Ranking minibinder variants against ribonuclease H

The target is ribonuclease H from Gammaproteobacteria: MSTLTPRLIFTDGAAPNNQNGCKHGGLGVVVLNDQEEVLETYKARVEPVEGKETTTNVRCEMLAVIKALELAESEDIIHTDNDMIAKGYNEWLKGWKLKGWKNANKKPVANQDLWQRIDKLKQEKPKVVVKWVRGHSGIYGNELADNLATEAAA

The starting minibinder: SLVEEVAEVLESLIKENGGSAKDRMFWLIDAPNETPKEMKEHLEYALEYAKENNLTLSPETLKKFKELIKEAESQ

Structure prediction before any mutation:
């Protein structure tokens, strides 16, 4: 049995012109050790899904969390500044699955495709933690992830 | 039904707010509302979210939030 020190993983998305339709977004992921030293960074451009001309900030942020889950090891702590993603991960996935991915208005939950990917990763990595962090509050990893996402979206 | 009225008041909040914070507000509707306790918690969270983000909240919509919170408490 190995004992792992949890790593701190920060995620962010960027969606220029989100109000008018984002043609190209970005995601950023930063992996820190428990001393807050950078172990790994990742950034990628986010394109709209097939059949769509635009993407959204929320989708970019969710894709960053998906990448973080793919990189994560047991007991790693993933941070997002989007509290919807944290609540979805920690509180809502079970209910969505039970209700066939419908919201209270009987419409499909937004971004169901990405939530289904997140659910699969959660099942594969049950000890990974996803938690909310307040954005724009001077948190080092969050600022690094934001910069990476912004660079990737440019 | 209570769940339908909760969904309607959350949509009213979204409609009263153009542009700003819009992408983050859609989760208010997507949250599962299986029990009166969950509905109360989500309604209270939505009101606090609106306050913290300086969202537009008409007196009519606020009144409906408060009515639904009381109804959820009674069930």
């Amino acid at each position: 049995m190995s004992t792992l020190t949890p790593r701190l993983i920060f995620t962010d998305g960027a969606a220029p012109n989100n109000q008018n339709g984002c043609k190209h977004g970005g995601l950023g992921v930063v992996v820190l050790n428990d001393q807050e030293e950078v172990l790994e960074t990742y950034k990628a451009r986010v394109e709209p899904v097939e059949g769509k001309e635009t993407t959204t900030n929320v989708r970019c942020e969710m894709l960053a969390v998906i990448k973080a889950l793919e990189l994560a090891e047991s007991e790693d702590i993933i941070h997002t500044d989007n509290d919807m993603i944290a609540k979805g991960y920690n509180e809502w996935l079970k209910g969505w699955k039970l209700k066939g991915w419908k919201n209270a208005n009987k419409k499909p939950v937004a971004n169901q495709d990405l939530w289904q990917r997140i659910d699969k990763l959660k099942q594969e990595k049950p000890k990974v933690v996803v938690k909310w962090v307040r954005g724009h509050s001077g948190i080092y990893g969050n600022e690094l992830a934001d910069n990476l996402a912004t660079e990737a979206a440019a | 039904s209570l769940v339908e009225e909760v969904a309607e008041v959350l949509e009213s909040l979204i409609k009263e707010n153009g542009g700003s914070a819009k992408d983050r507000m859609f989760w208010l509707i997507d949250a599962p509302n299986e029990t009166p306790k969950e509905m109360k918690e989500h309604l209270e969270y939505a009101l606090e979210y609106a306050k913290e983000n300086n969202l537009t909240l008409s007196p009519e919509t606020l009144k409906k939030f408060k009515e639904l919170i009381k109804e959820a408490e009674s069930q």

The structures and binding effects described here, however reasonable they look, are computed rather than measured.

Each step mutates the parent, the best design so far, and the first makes three mutations: E to I at position 11 in helix 1, I to F at position 29 in helix 2, and Y to A at position 45 in helix 3. The starting binder cannot be placed reliably on the target, so the contacts of these residues are unknown. The variant ranks lower. Its placement is also uncertain, and no single mutation can be blamed.

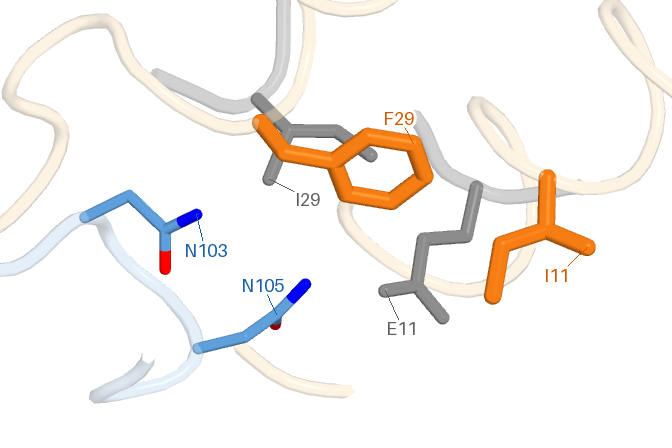
I to F at position 29 and E to I at position 11 with target N103 and N105, showing old side chains in gray, new ones in orange and target residues in blue. These views use one predicted model apiece and draw its polar contacts as dashes; the text follows the consensus of the predictions, so the two can differ.

The next step changes I to Y at position 29 alone, replacing a branched aliphatic side chain with an aromatic one. Predicted binding is weaker, and there is no trustworthy model of the complex to say why.

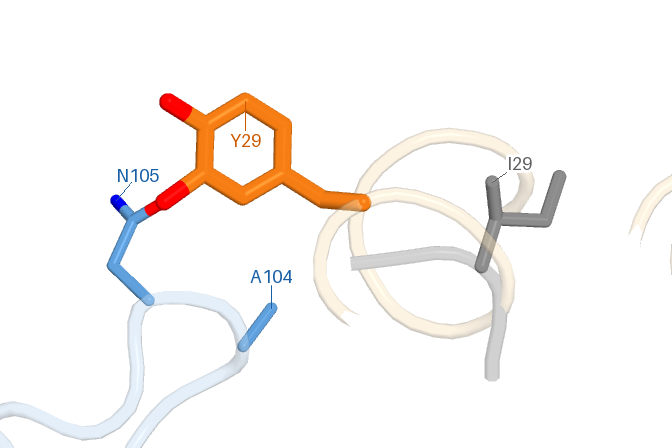
I to Y at position 29, with the old binder laid onto the new pose and target A104 and N105 drawn.

Three mutations follow together: D to L at position 30 in helix 2, P to W at position 32 in the following loop, and H to R at position 42 in helix 3. This combination ranks lower and still has no clear binding mode. The lost acid, the lost proline and the added arginine cannot be judged separately.

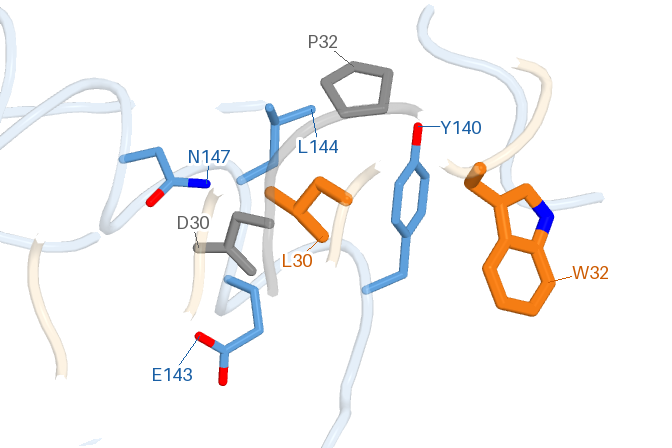
D to L at position 30 and P to W at position 32, with the old binder laid onto the new pose and target Y140, E143, L144 and N147 drawn.

On its own, D to F at position 30 exchanges a short acid for a hydrophobic ring. The variant is predicted to bind more weakly. Neither it nor the parent sits definitely enough for contacts to explain the difference.

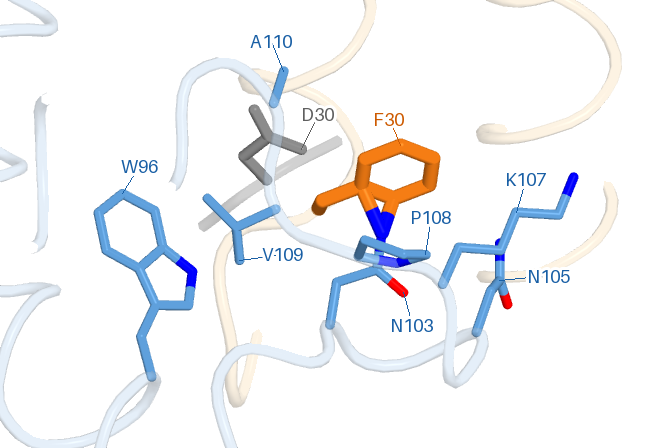
D to F at position 30, with target residues including W96, N103, V109 and A110.

D to Y at position 30 offers a similar ring with a hydroxyl group. It too ranks lower, with its placement unresolved, so a polar tip does not appear to make an aromatic residue suitable here.

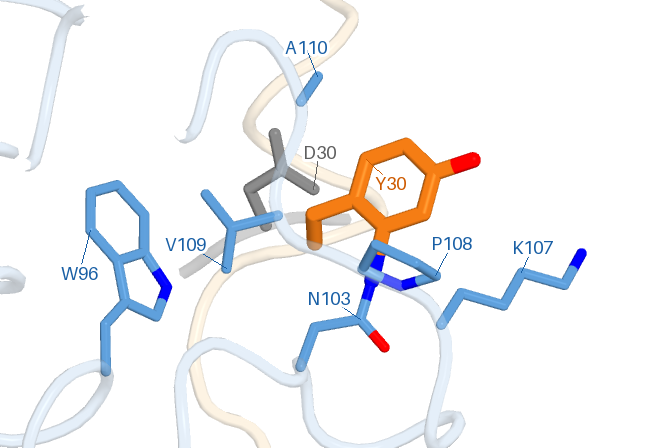
D to Y at position 30, with target residues including W96, N103, V109 and A110.

In the loop after helix 2, A to L at position 31 enlarges a small nonpolar side chain. The result ranks below the parent, again without a dependable structure to interpret.

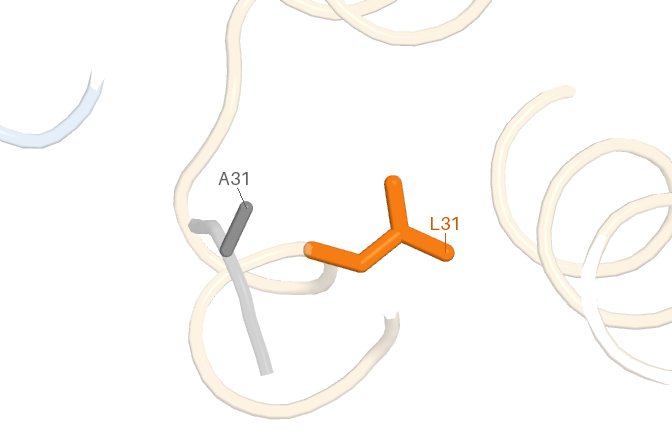
A to L at position 31, with the old binder laid onto the new pose and no target residue near enough to draw.

S to K at position 20 puts a long, positively charged side chain in place of a small polar one in helix 2. This variant ranks far higher and becomes the parent, and the binder now has a well-defined place on the target. K20 itself makes no consistent target contact, so its contacts do not explain the gain. Serine is a relatively poor helix former, and replacing it may help the binder hold its shape.

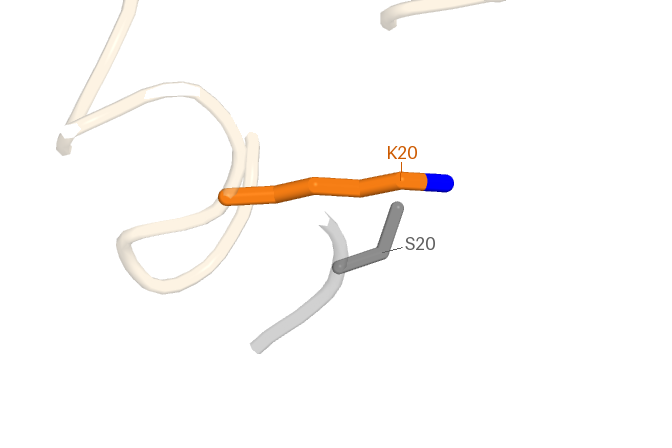
S to K at position 20, with the old binder laid onto the new pose and no target residue near enough to draw.

Next comes F to E at position 26, a helix 2 site where phenylalanine has no lasting contact with the target. The variant is predicted to bind more tightly, and the mutation is carried forward. Glutamate has no regular target partner either. One possible reason for the gain is that a charged group suits an exposed site better than an unused hydrophobic ring.

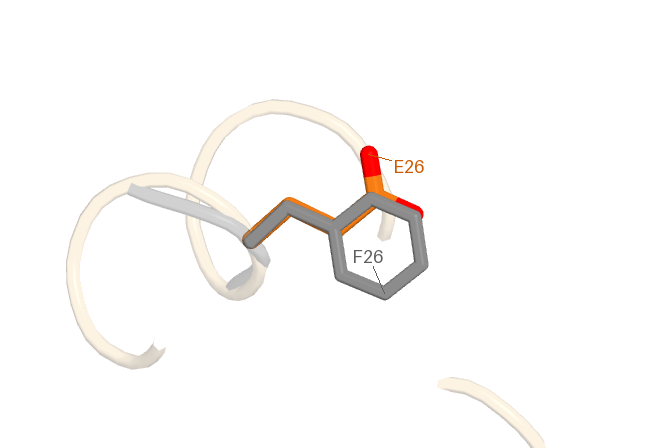
F to E at position 26, with no target residue near enough to draw.

The following step changes D to M at position 30. In the parent, D30 hydrogen bonds to target N103 and the backbone of target A110, rests against target V109, and bonds through its own backbone to target W96. The variant ranks far lower and no longer docks in a reliable way. Methionine cannot reproduce the side-chain hydrogen bonds of aspartate, which probably help anchor this end of helix 2.

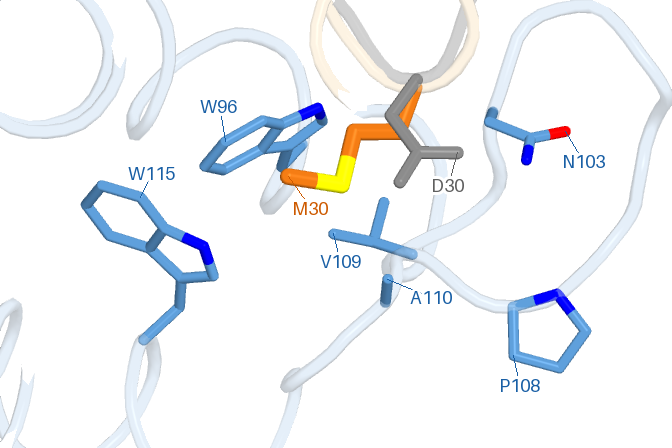
D to M at position 30, with target W96, N103, P108, V109, A110 and W115.

Another step combines W to M at position 27, D to N at position 30, and E to P at position 34. In helix 2, W27 lies against target V58, M84 and W115, and D30 makes the bonds just described. In the loop, E34 only grazes target G95, L98 and K99. The variant is predicted to bind far more tightly, and all three mutations pass into the new parent.

The binder shifts on the target. M27 fits against target V58, M84 and I85, and P34 meets target A104. N30 loses the bond to target N103 but keeps those to W96 and A110, and it packs against both as well as V109. Elsewhere, binder V3, K20 and D23 gain contacts with target N105, Q19 and T56, respectively, while binder R24 loses a salt bridge to target D83. Flexible methionine may fit the hydrophobic patch better, neutral asparagine may be easier to bury, and proline may stiffen the loop, but this step cannot divide the credit.

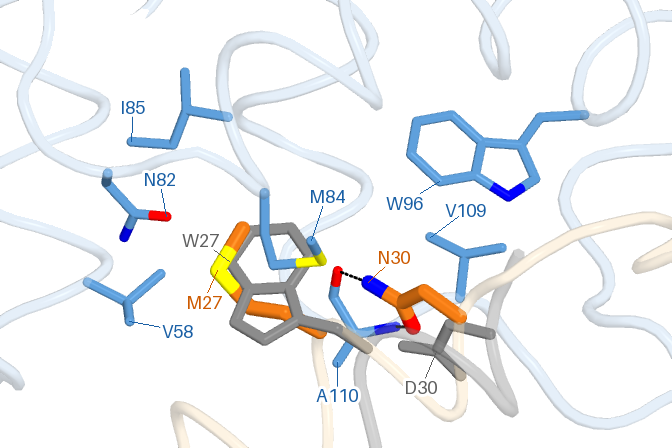
W to M at position 27 and D to N at position 30, with target V58, N82, M84, I85, W96, V109 and A110.

P to K at position 34 replaces the loop proline that leans on target A104. The variant ranks lower. Lysine still reaches A104, but other contacts rearrange: binder R24 switches its salt bridge from target E61 to D83, binder M27 trades target V58 for W115, and binder D23 stops packing against target T56. This suggests that proline matters for the loop shape it imposes, beyond its own contact.

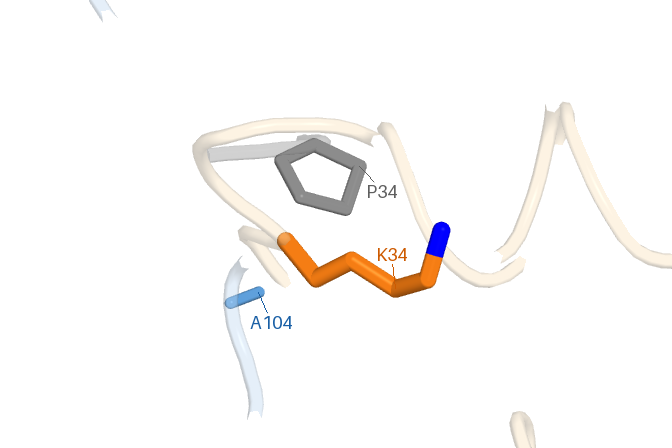
P to K at position 34, with target A104.

N to V at position 30 removes the amide that sits among target W96, V109 and A110 and hydrogen bonds to the A110 backbone. Predicted binding weakens. Valine keeps the packing and adds target W92, but the bond to A110 disappears, as does one between binder Y45 and target D83. As the earlier substitutions here also suggest, extra hydrophobic surface seems a poor exchange for a short polar side chain.

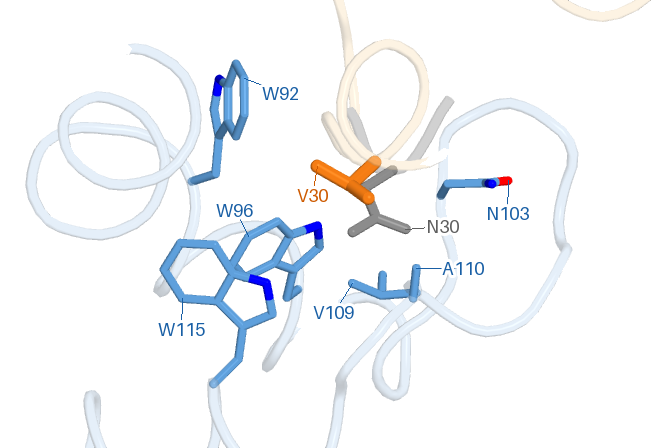
N to V at position 30, with target W92, W96, N103, V109, A110 and W115.

K to Y at position 20 alters a residue that now rests on target Q19. The two designs rank about equally, and the parent keeps lysine. Tyrosine makes no persistent target contact, which implies that neither the positive charge nor the packing against Q19 is essential in this parent.

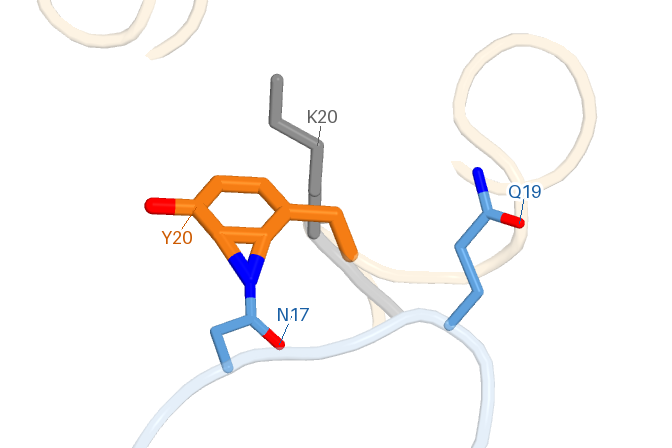
K to Y at position 20, with target N17 and Q19.

With M to R at position 27, the side chain lying on target V58, M84 and I85 becomes positively charged. The variant is predicted to bind far more weakly, and its position on the target becomes uncertain. This nonpolar patch accommodates both tryptophan and methionine, so the likely problem is the cost of taking a charged group out of water.

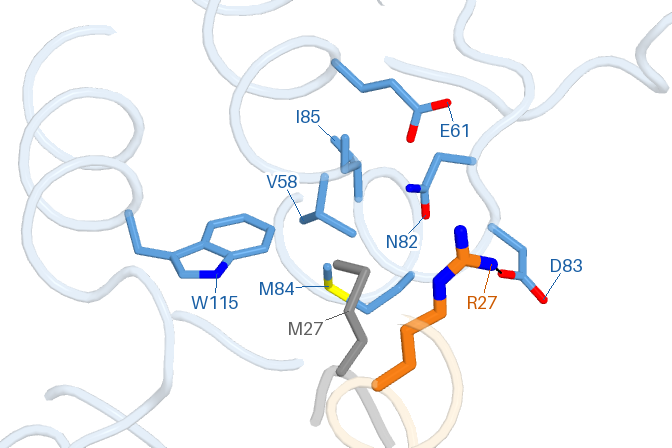
M to R at position 27, with target V58, E61, N82, D83, M84, I85 and W115.

In helix 1, E to F at position 4 changes a residue that just brushes target N105. The ranking is essentially unchanged, and the mutation is not kept. Phenylalanine makes the same glancing contact, so the site is probably too peripheral for its chemistry to matter much.

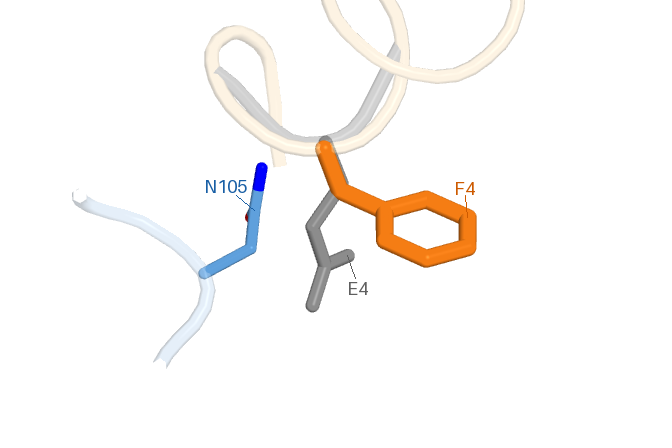
E to F at position 4, with target N105.

L to W at position 28 enlarges a helix 2 residue in contact with target M84. This variant ranks lower than the parent. Tryptophan still touches M84, but binder R24 loses its salt bridge to target E61, and binder M27 and N30 lose packing against target I85 and W96, respectively. The larger ring may keep the helix from seating closely.

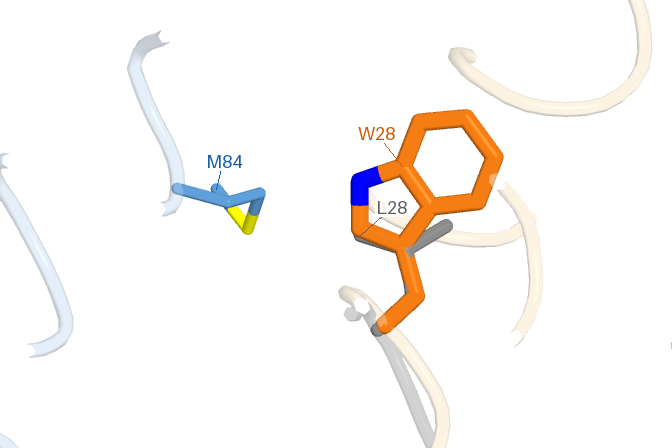
L to W at position 28, with target M84.

I to L at position 29 moves the branch point of a residue whose backbone hydrogen bonds to target N103. Predicted binding stays about the same, so isoleucine remains. Leucine preserves the bond, as expected for a main-chain contact and a similar side chain. Binder M27 gains a contact with target N82, while binder V3 and K20 lose theirs with target N105 and Q19, with little apparent net effect.

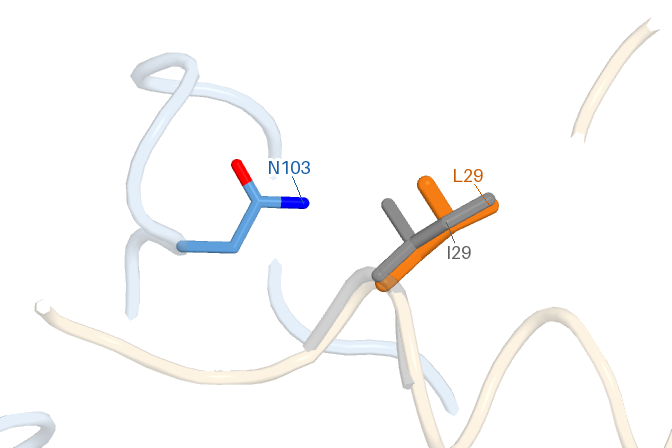
I to L at position 29, with target N103.

A further step joins I to H at position 29, P to Y at position 32, and P to V at position 34. In the parent, I29 bonds to target N103 and P34 touches target A104, while P32 nestles against target W92, G95 and W96 and bonds through its backbone to target K99. The variant ranks far lower and has no dependable binding mode. Removing both prolines may loosen the loop, and tyrosine may crowd the target's tryptophans, though none of the mutations is tested alone.

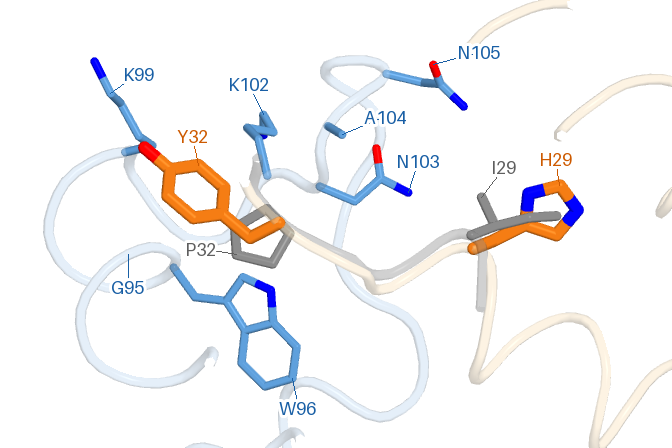
P to Y at position 32 and I to H at position 29, with target residues including G95, W96, K99 and N103.

The best design overall carries S to K at position 20, F to E at position 26, W to M at position 27, D to N at position 30, and E to P at position 34. It ranks far higher than the start and has a confidently modelled interface.

Its sequence is: SLVEEVAEVLESLIKENGGKAKDRMEMLINAPNPTPKEMKEHLEYALEYAKENNLTLSPETLKKFKELIKEAESQ

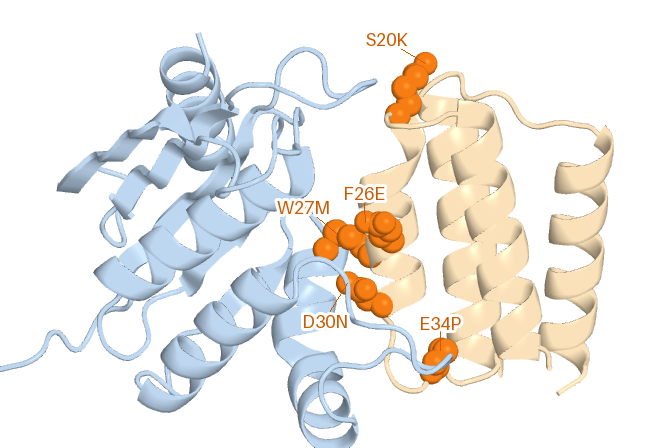
The whole final complex, with the target in pale blue, the binder in pale orange and the side chains that differ from the start as orange spheres.

Against this target, the predictions favor an interface carried by binder helix 2 and the loop after it. They favor medium-sized hydrophobic residues at positions 27 and 28, with methionine against target V58, M84 and I85 and leucine against M84. Position 30 does best with a short polar side chain, asparagine in the best design, that can hydrogen bond to the backbone of target A110. In the loop, proline is preferred to lysine at position 34, and P32 lies against target W92 and W96, although its contribution is never isolated.

Around this core, the model pairs binder D23 with target T56, binder R24 with target E61, binder H42 with target W92, and binder Y45 with target D83 and M84. Lysine is favored over serine at position 20 and glutamate over phenylalanine at position 26, possibly for indirect reasons. Tyrosine at position 20, phenylalanine at position 4 and leucine at position 29 are tolerated. The predictions argue against arginine at position 27, large rings at positions 28 and 29, hydrophobic or aromatic residues at position 30, and, more tentatively, replacing both loop prolines at once.